Interviewer: The target is a bacterial nucleotide kinase: MKNLVVIGGPKGVGKSAVCRELLSRIDKAVWLDGDWCWLMHPWQVTNETQAMVERNIIVLLRNYLACSAYETIIFDWVLHSELIVRTILSGLQDLECRLTRVSLVCTPEELRARLIADARPPSALDEGVLRLPLYQALDAPCLDTTGLTVSQVVDRVQEMIRTGSKHS

The starting minibinder is: QDPARREAIERIYRKIRTFEKAFREFLKAIAPLLPNLPPESRERIVEIAARIAIEFYNEFAERIRRELEDLERQ

The two are predicted to dock like this:
């Protein structure tokens, strides 16, 4: 049975760094970042483009889950909405896998500092920080990354993969 | 009357309470910082916070609708 690892969290919290290191530690793993499906020009957010991106994410995850070369699929995206997660997971419901979900969070002050280091504009800093409470209401546990190194966060995520998954 | 429906609705209700507590605590933490910001920045923060709260409640209305539809299909 394959593992599907879903990692949420606001921009700037370190999802990409965590997923990159997690990928290097797990044999037979593949990684999809949902933002890769938004690499387009011009960048346009409409009902049609959102639906297309969600379908493309589902298609990629289905292909990874079907490929015998890989046993662990890592998917990361902002995922501040349970409805978005449920839409993606419903597109995979006919495939057997063990699901692990986690949201990476930190204090508002730490996230703001990380976003400044990423040279994000002030309005993006405010929106990202103000969305932090949304993660408390998701059906996924929050992992507080404040003061942790990437390696320490990855240790915690691997523990969750080993101990806290659904059985189907 | 339906135990499965009651539990599904109760799970949603607990999530609403969790968000409201977290959001209230977050707003209390940022409120002292607002007077030191330019008026445009204060207005932007208030607007974004209100929009996030509206988005949250709209999402939960949709989750209630979908949970009831799933139970009807049983």
């Amino acid at each position: 049975m394959k593992n599907l690892v879903v990692i949420g969290g606001p921009k700037g919290v370190g999802k990409s760094a965590v997923c990159r290191e997690l990928l290097s530690r797990i044999d037979k793993a593949v990684w999809l970042d949902g933002d890769w499906c938004w690499l387009m020009h011009p960048w346009q957010v409409t009902n049609e483009t959102q639906a297309m991106v969600e379908r493309n994410i589902i298609v990629l995850l289905r292909n990874y889950l079907a490929c015998s070369a890989y046993e662990t699929i890592i998917f990361d995206w902002v995922l501040h909405s349970e409805l978005i997660v449920r839409t993606i997971l419903s597109g995979l419901q006919d495939l057997e896998c063990r699901l692990t979900r986690v949201s990476l969070v930190c204090t508002p002050e730490e996230l703001r500092a990380r976003l400044i280091a990423d040279a994000r504009p002030p309005s993006a800093l405010d929106e990202g920080v103000l969305r932090l409470p949304l993660y408390q209401a998701l059906d996924a546990p929050c992992l507080d990354t404040t003061g942790l190194t990437v390696s320490q966060v990855v240790d915690r995520v691997q523990e969750m993969i080993r101990t806290g998954s659904k059985h189907s | 009357q339906d135990p499965a429906r009651r539990e599904a609705i109760e799970r949603i209700y607990r999530k609403i309470r969790t968000f409201e507590k977290a959001f209230r605590e977050f707003l209390k933490a940022i409120a002292p910082l607002l007077p030191n910001l330019p008026p445009e920045s204060r207005e932007r923060i208030v607007e974004i916070a209100a929009r996030i709260a509206i988005e949250f409640y709209n999402e939960f209305a949709e989750r209630i609708r979908r949970e009831l539809e799933d139970l009807e299909r049983q």

Designer: Every structure and binding effect here is computed, not measured.

Interviewer: The first mutant has F26H, I45L, E62L and R63K. What's the predicted effect on binding?

Designer: Binder F26, in helix 1, rests on target P108, V129, L130 and P133. In helix 2, I45 touches target L130, E62 touches L83, and R63 pairs with D139. Negative: no reliable pose emerges. Histidine may be too polar for that hydrophobic patch, though any of the changes could contribute.

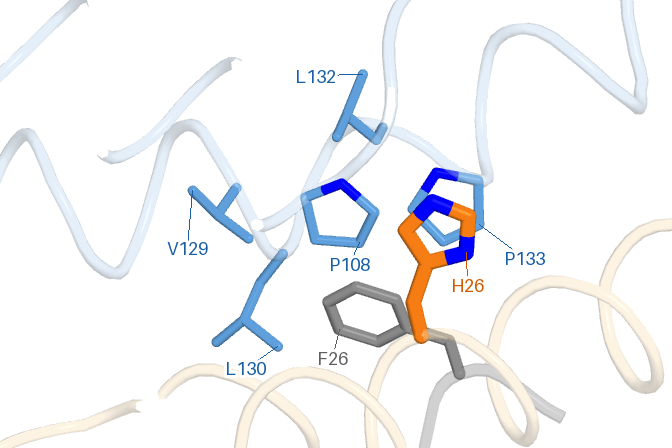
F26H beside target P108, V129, L130 and P133, with the old side chain gray, the new orange and the target blue. Here and below, any dashes link polar atoms that lie close in one sampled model; the text goes by what most predictions agree on, which may be fewer bonds.

Interviewer: Does A29L leave predicted binding intact?

Designer: Binder A29, in helix 1, has no steady target contact. Yes, essentially untouched. Leucine finds no lasting partner either, so we keep the starting design.

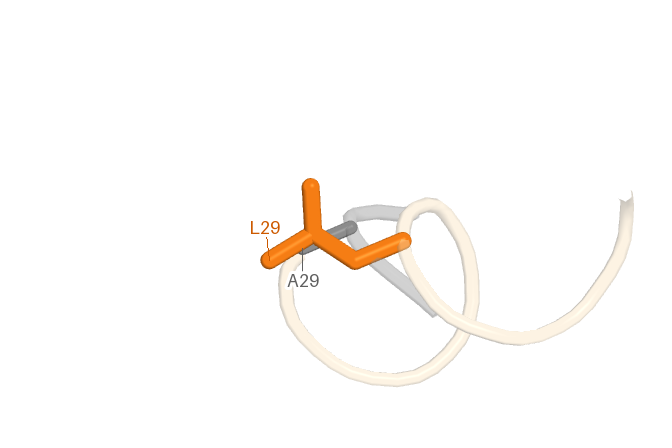
A29L, with no target residue close enough to draw.

Interviewer: Evaluate T18Y, F19V, A49F and E62K: better, worse or equivalent?

Designer: Binder T18 touches target Q136, F19 covers P133 and L134, A49 grazes L130, and E62 meets L83. A far worse predicted binder, with no dependable placement. Valine may lose hydrophobic coverage while phenylalanine crowds alanine's spot.

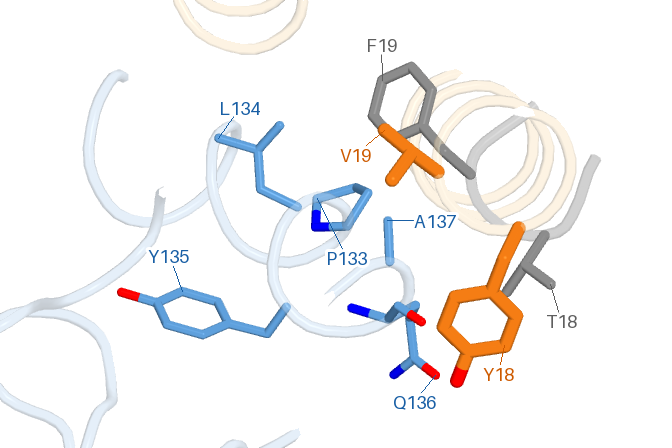
F19V and T18Y, overlaid on the earlier pose, near target P133, L134 and Q136.

Interviewer: If we make F19I, I48Y, I52Y and E62Y, do we lose affinity?

Designer: Besides F19 and E62, this replaces helix 2 isoleucines that both touch target L130, with I52 also reaching R131 and L134. Yes, predicted affinity falls sharply, and the pose is uncertain. Neighboring tyrosines may be too bulky there.

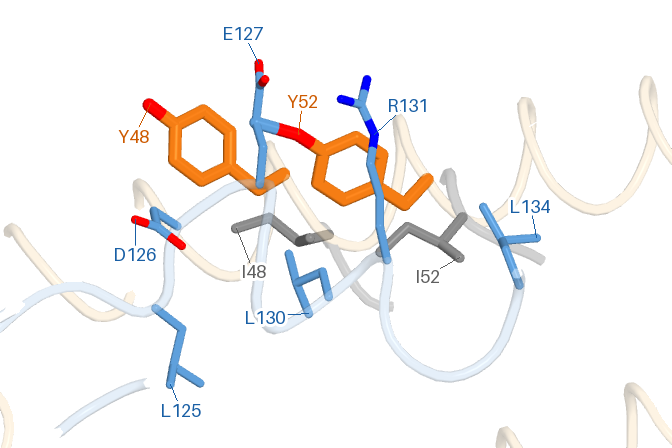
I52Y and I48Y near target E127, L130, R131 and L134.

Interviewer: Is R66Q likely to gain or lose affinity?

Designer: Binder R66, late in helix 2, just brushes target L83 and T87. It is predicted to gain. Glutamine hydrogen-bonds to target R86, plausibly suiting that positive neighbor better than another arginine. This becomes the best design so far.

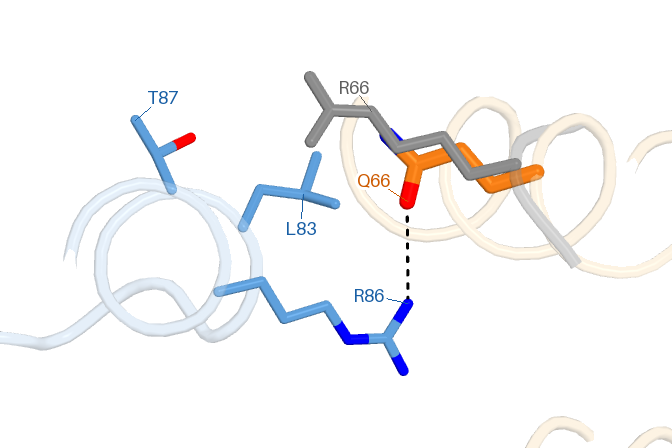
R66Q near target L83, R86 and T87.

Interviewer: What's the computed effect of adding L33E?

Designer: Binder L33, in helix 1, makes no consistent target contact. Neutral. Glutamate makes none either, and the change isn't kept.

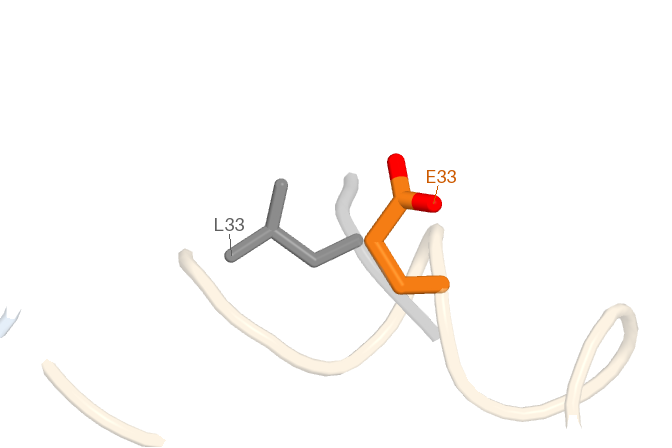
L33E, with no target residue within drawing range.

Interviewer: Do T18R, F19Y and A29L together leave binding intact?

Designer: Binder T18 sits against target Q136 and F19 against P133 and L134, while A29 lacks a partner. Yes, and predicted binding improves. R18 forms a salt bridge with target D139 and hydrogen-bonds to A137's backbone. Y19 rests on A137, and L29 now covers P108, V129, L130 and P133. Since A29L alone made no such contacts, helix 1 may be seated differently. All three carry forward.

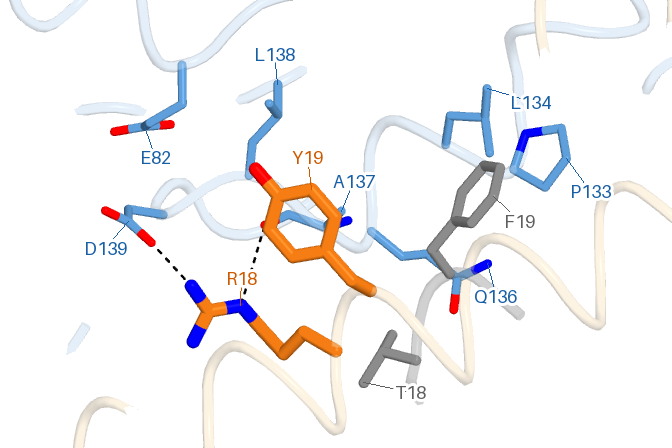
T18R and F19Y near target P133, Q136, A137 and D139.

Interviewer: How do A22G, F26G, R44H and E59Q compare with the best design so far?

Designer: Binder A22 nestles against target L134, Q136 and A137, and F26 against L130 and L134. R44 pairs with target D126, while E59 hydrogen-bonds to S81 and E82's backbone. The prediction is much worse, with no settled pose. Glycines probably remove packing and loosen helix 1, and the polar contacts may suffer too.

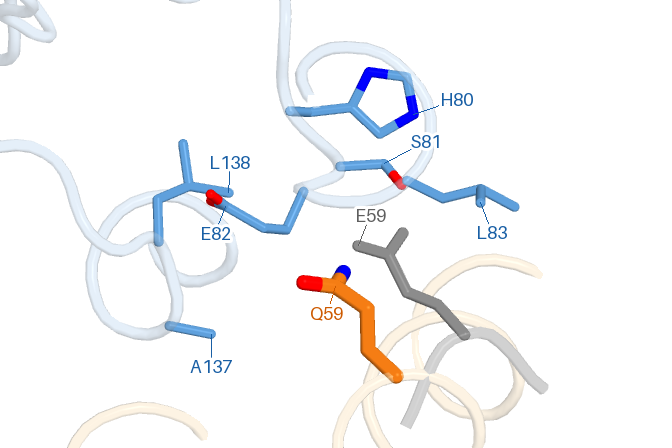
E59Q near target S81, E82 and L83.

Interviewer: Do we lose affinity with K15I, R18L and I52Y?

Designer: Binder K15 skims target D139, R18 pairs with it, and I52 lies on L130 and R131. Yes, predicted affinity drops steeply, leaving no trustworthy pose. Hydrophobic side chains cannot replace a salt bridge, and tyrosine may again crowd position 52.

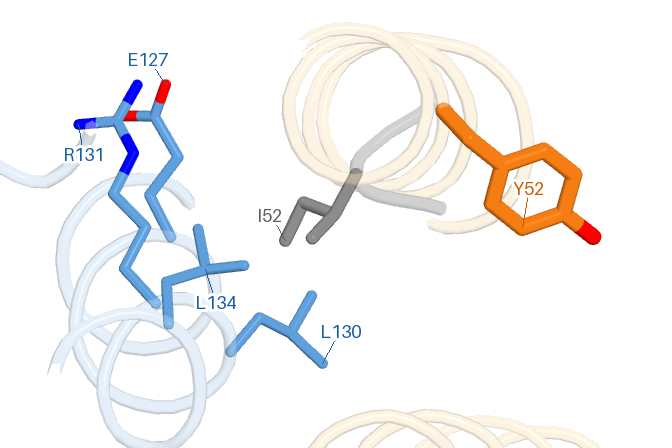
I52Y near target E127, L130, R131 and L134.

Interviewer: Assess R18H, A22W, I48R and R63M: gain or loss?

Designer: Binder R18 and R63 both pair with target D139, A22 fits against L134, Q136 and A137, and I48 touches S123, E127 and L130. A large loss is predicted, without a convincing complex. Tryptophan may overfill alanine's space, and both bridges to D139 are put at risk.

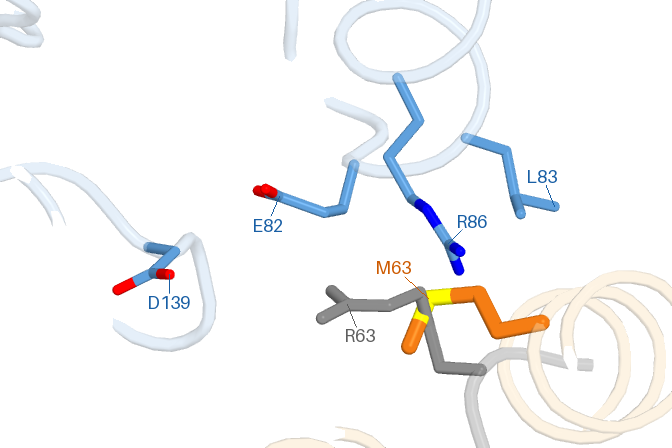
R63M near target E82, L83, R86 and D139.

Interviewer: What's the predicted effect of L27D, E40G, R63L and R65G?

Designer: Of these binder residues, only R63 steadily touches the target, at E82, L83 and D139, close to the like-charged R86. Strongly negative. The binder adopts another pose, where L63 has no stable contact, D27 grazes target S123 and G65 grazes Q136. Aspartate and glycine may destabilize the helices, but the contacts don't establish that.

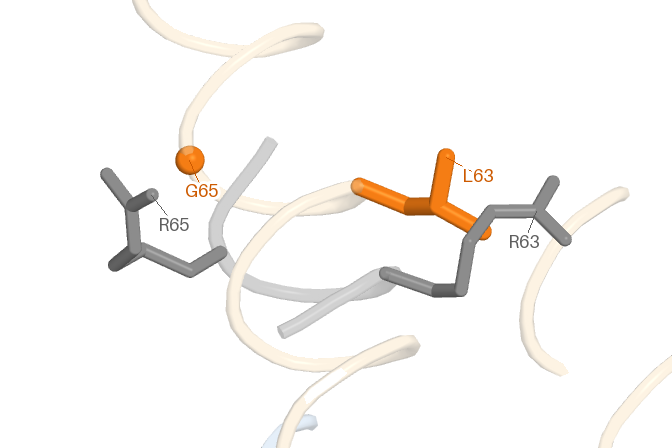
R63L and R65G, with the old binder overlaid on the new pose and no target residue close enough to draw.

Interviewer: Does binding survive E25L, L29I, R44E and E62K?

Designer: Binder E25 touches target P133, L29 covers the patch around V129, R44 pairs with D126, and E62 meets L83. No, predicted binding is badly impaired and the placement is unclear. E44 could repel target D126, and isoleucine's shape may fit the patch less well.

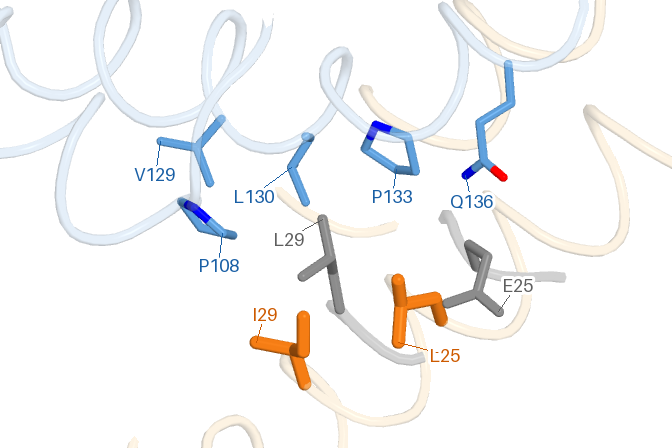
L29I and E25L, overlaid on the earlier pose, near target P108, V129, L130 and P133.

Interviewer: Evaluate I30L, I48Y, A49M and I52T.

Designer: All four binder positions surround target L130, with I30 and A49 only grazing it and I48 and I52 pressed against it. A much worse predicted binder, lacking a reliable pose. Extra bulk at 48 and 49, with less hydrophobic surface at 52, may spoil the fit.

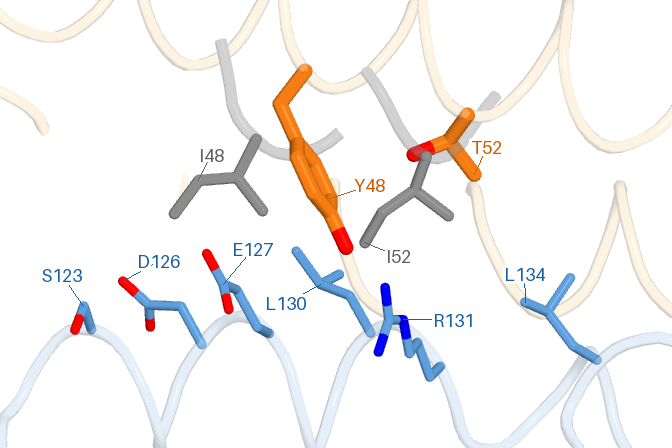
I48Y and I52T near target E127, L130 and R131.

Interviewer: If we make L33E, E40G, I48T and R63L, does affinity fall?

Designer: Binder L33 and E40 have no steady partners. I48 touches target S123, E127 and L130, and R63 pairs with D139 but sits near R86. No, we gain predicted affinity. L63 lies against target E82, L83 and R86, and T48 touches E127, while E33 and G40 stay unengaged. Binder K15 picks up a bridge to D139, though I45 loses contact with D126. Relieving repulsion with R86 may help, but R63L also appeared in the mutant that changed pose, so context seems to matter. All four are kept.

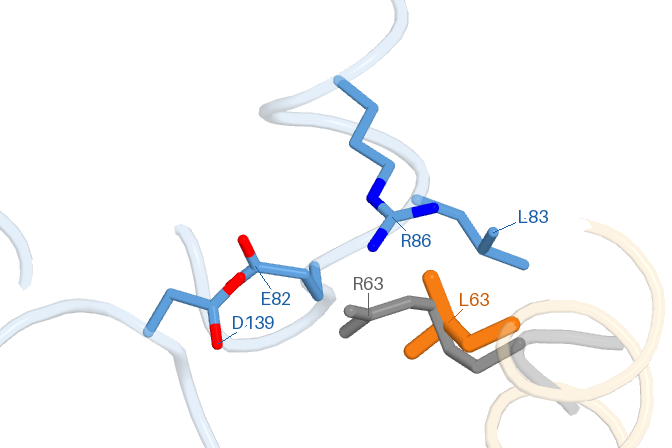
R63L near target E82, L83, R86 and D139.

Interviewer: Are I9L, K28E, L37A and L71V likely to gain or lose affinity?

Designer: Binder L37, in the loop, brushes target A124, and the others have no lasting contact. They are predicted to gain, and are kept. No new side chain steadily touches the target, but binder K21 and E25 now hydrogen-bond to target Q136. The effect seems indirect, and the contacts don't reveal its source.

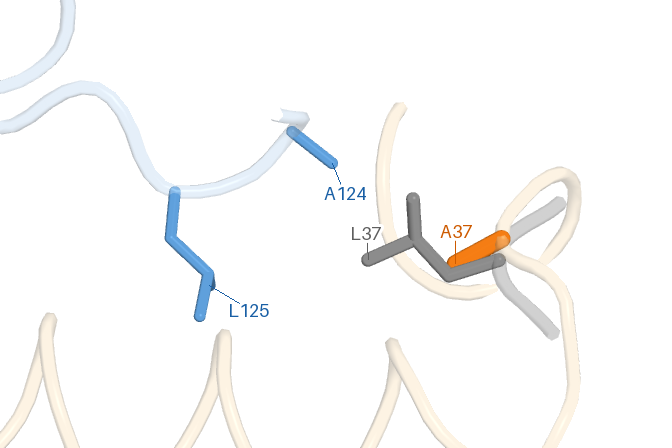
L37A near target A124 and L125.

Interviewer: Which design is best overall?

Designer: That last mutant, predicted to bind far better than the start, with a confidently modelled interface: QDPARREALERIYRKIRRYEKAFREFLELIAPELPNAPPGSRERIVETAARIAIEFYNEFAELIRQELEDVERQ

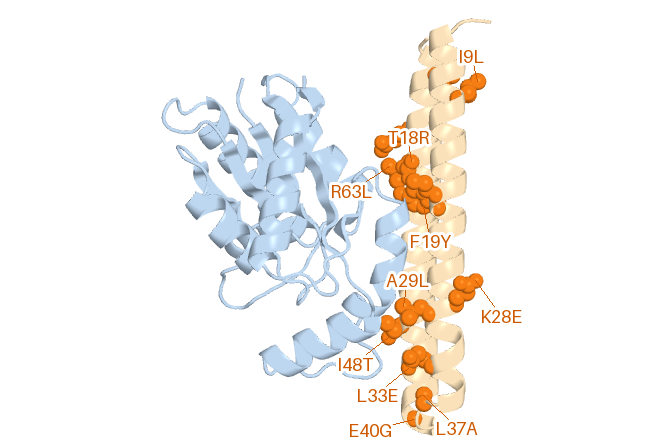
The final complex, with the target pale blue, the binder pale orange and side chains that differ from the start as orange spheres.

Interviewer: What does this target want from a binder?

Designer: The predictions favor hydrophobic coverage of the target's helical surface from V129 to A137: aromatics at binder 19, 26 and 56, leucine at 29, isoleucine at 52, and small side chains at 22 and 48.

Around that, they favor complementary polar groups. Binder K15 and R18 pair with target D139, R51 with E127, E55 with R131 and, in the final model, E33 with R112. Binder K21 and E25 hydrogen-bond to target Q136, and E59 to S81. Target R86 is met by uncharged L63 and Q66 and acidic E67.

They disfavor arginine at binder 66, and mutants with tyrosine at 48 or 52, glycines at 22 and 26, or a replaced R18. Apart from position 66, those lessons come from combined changes, so individual blame remains uncertain.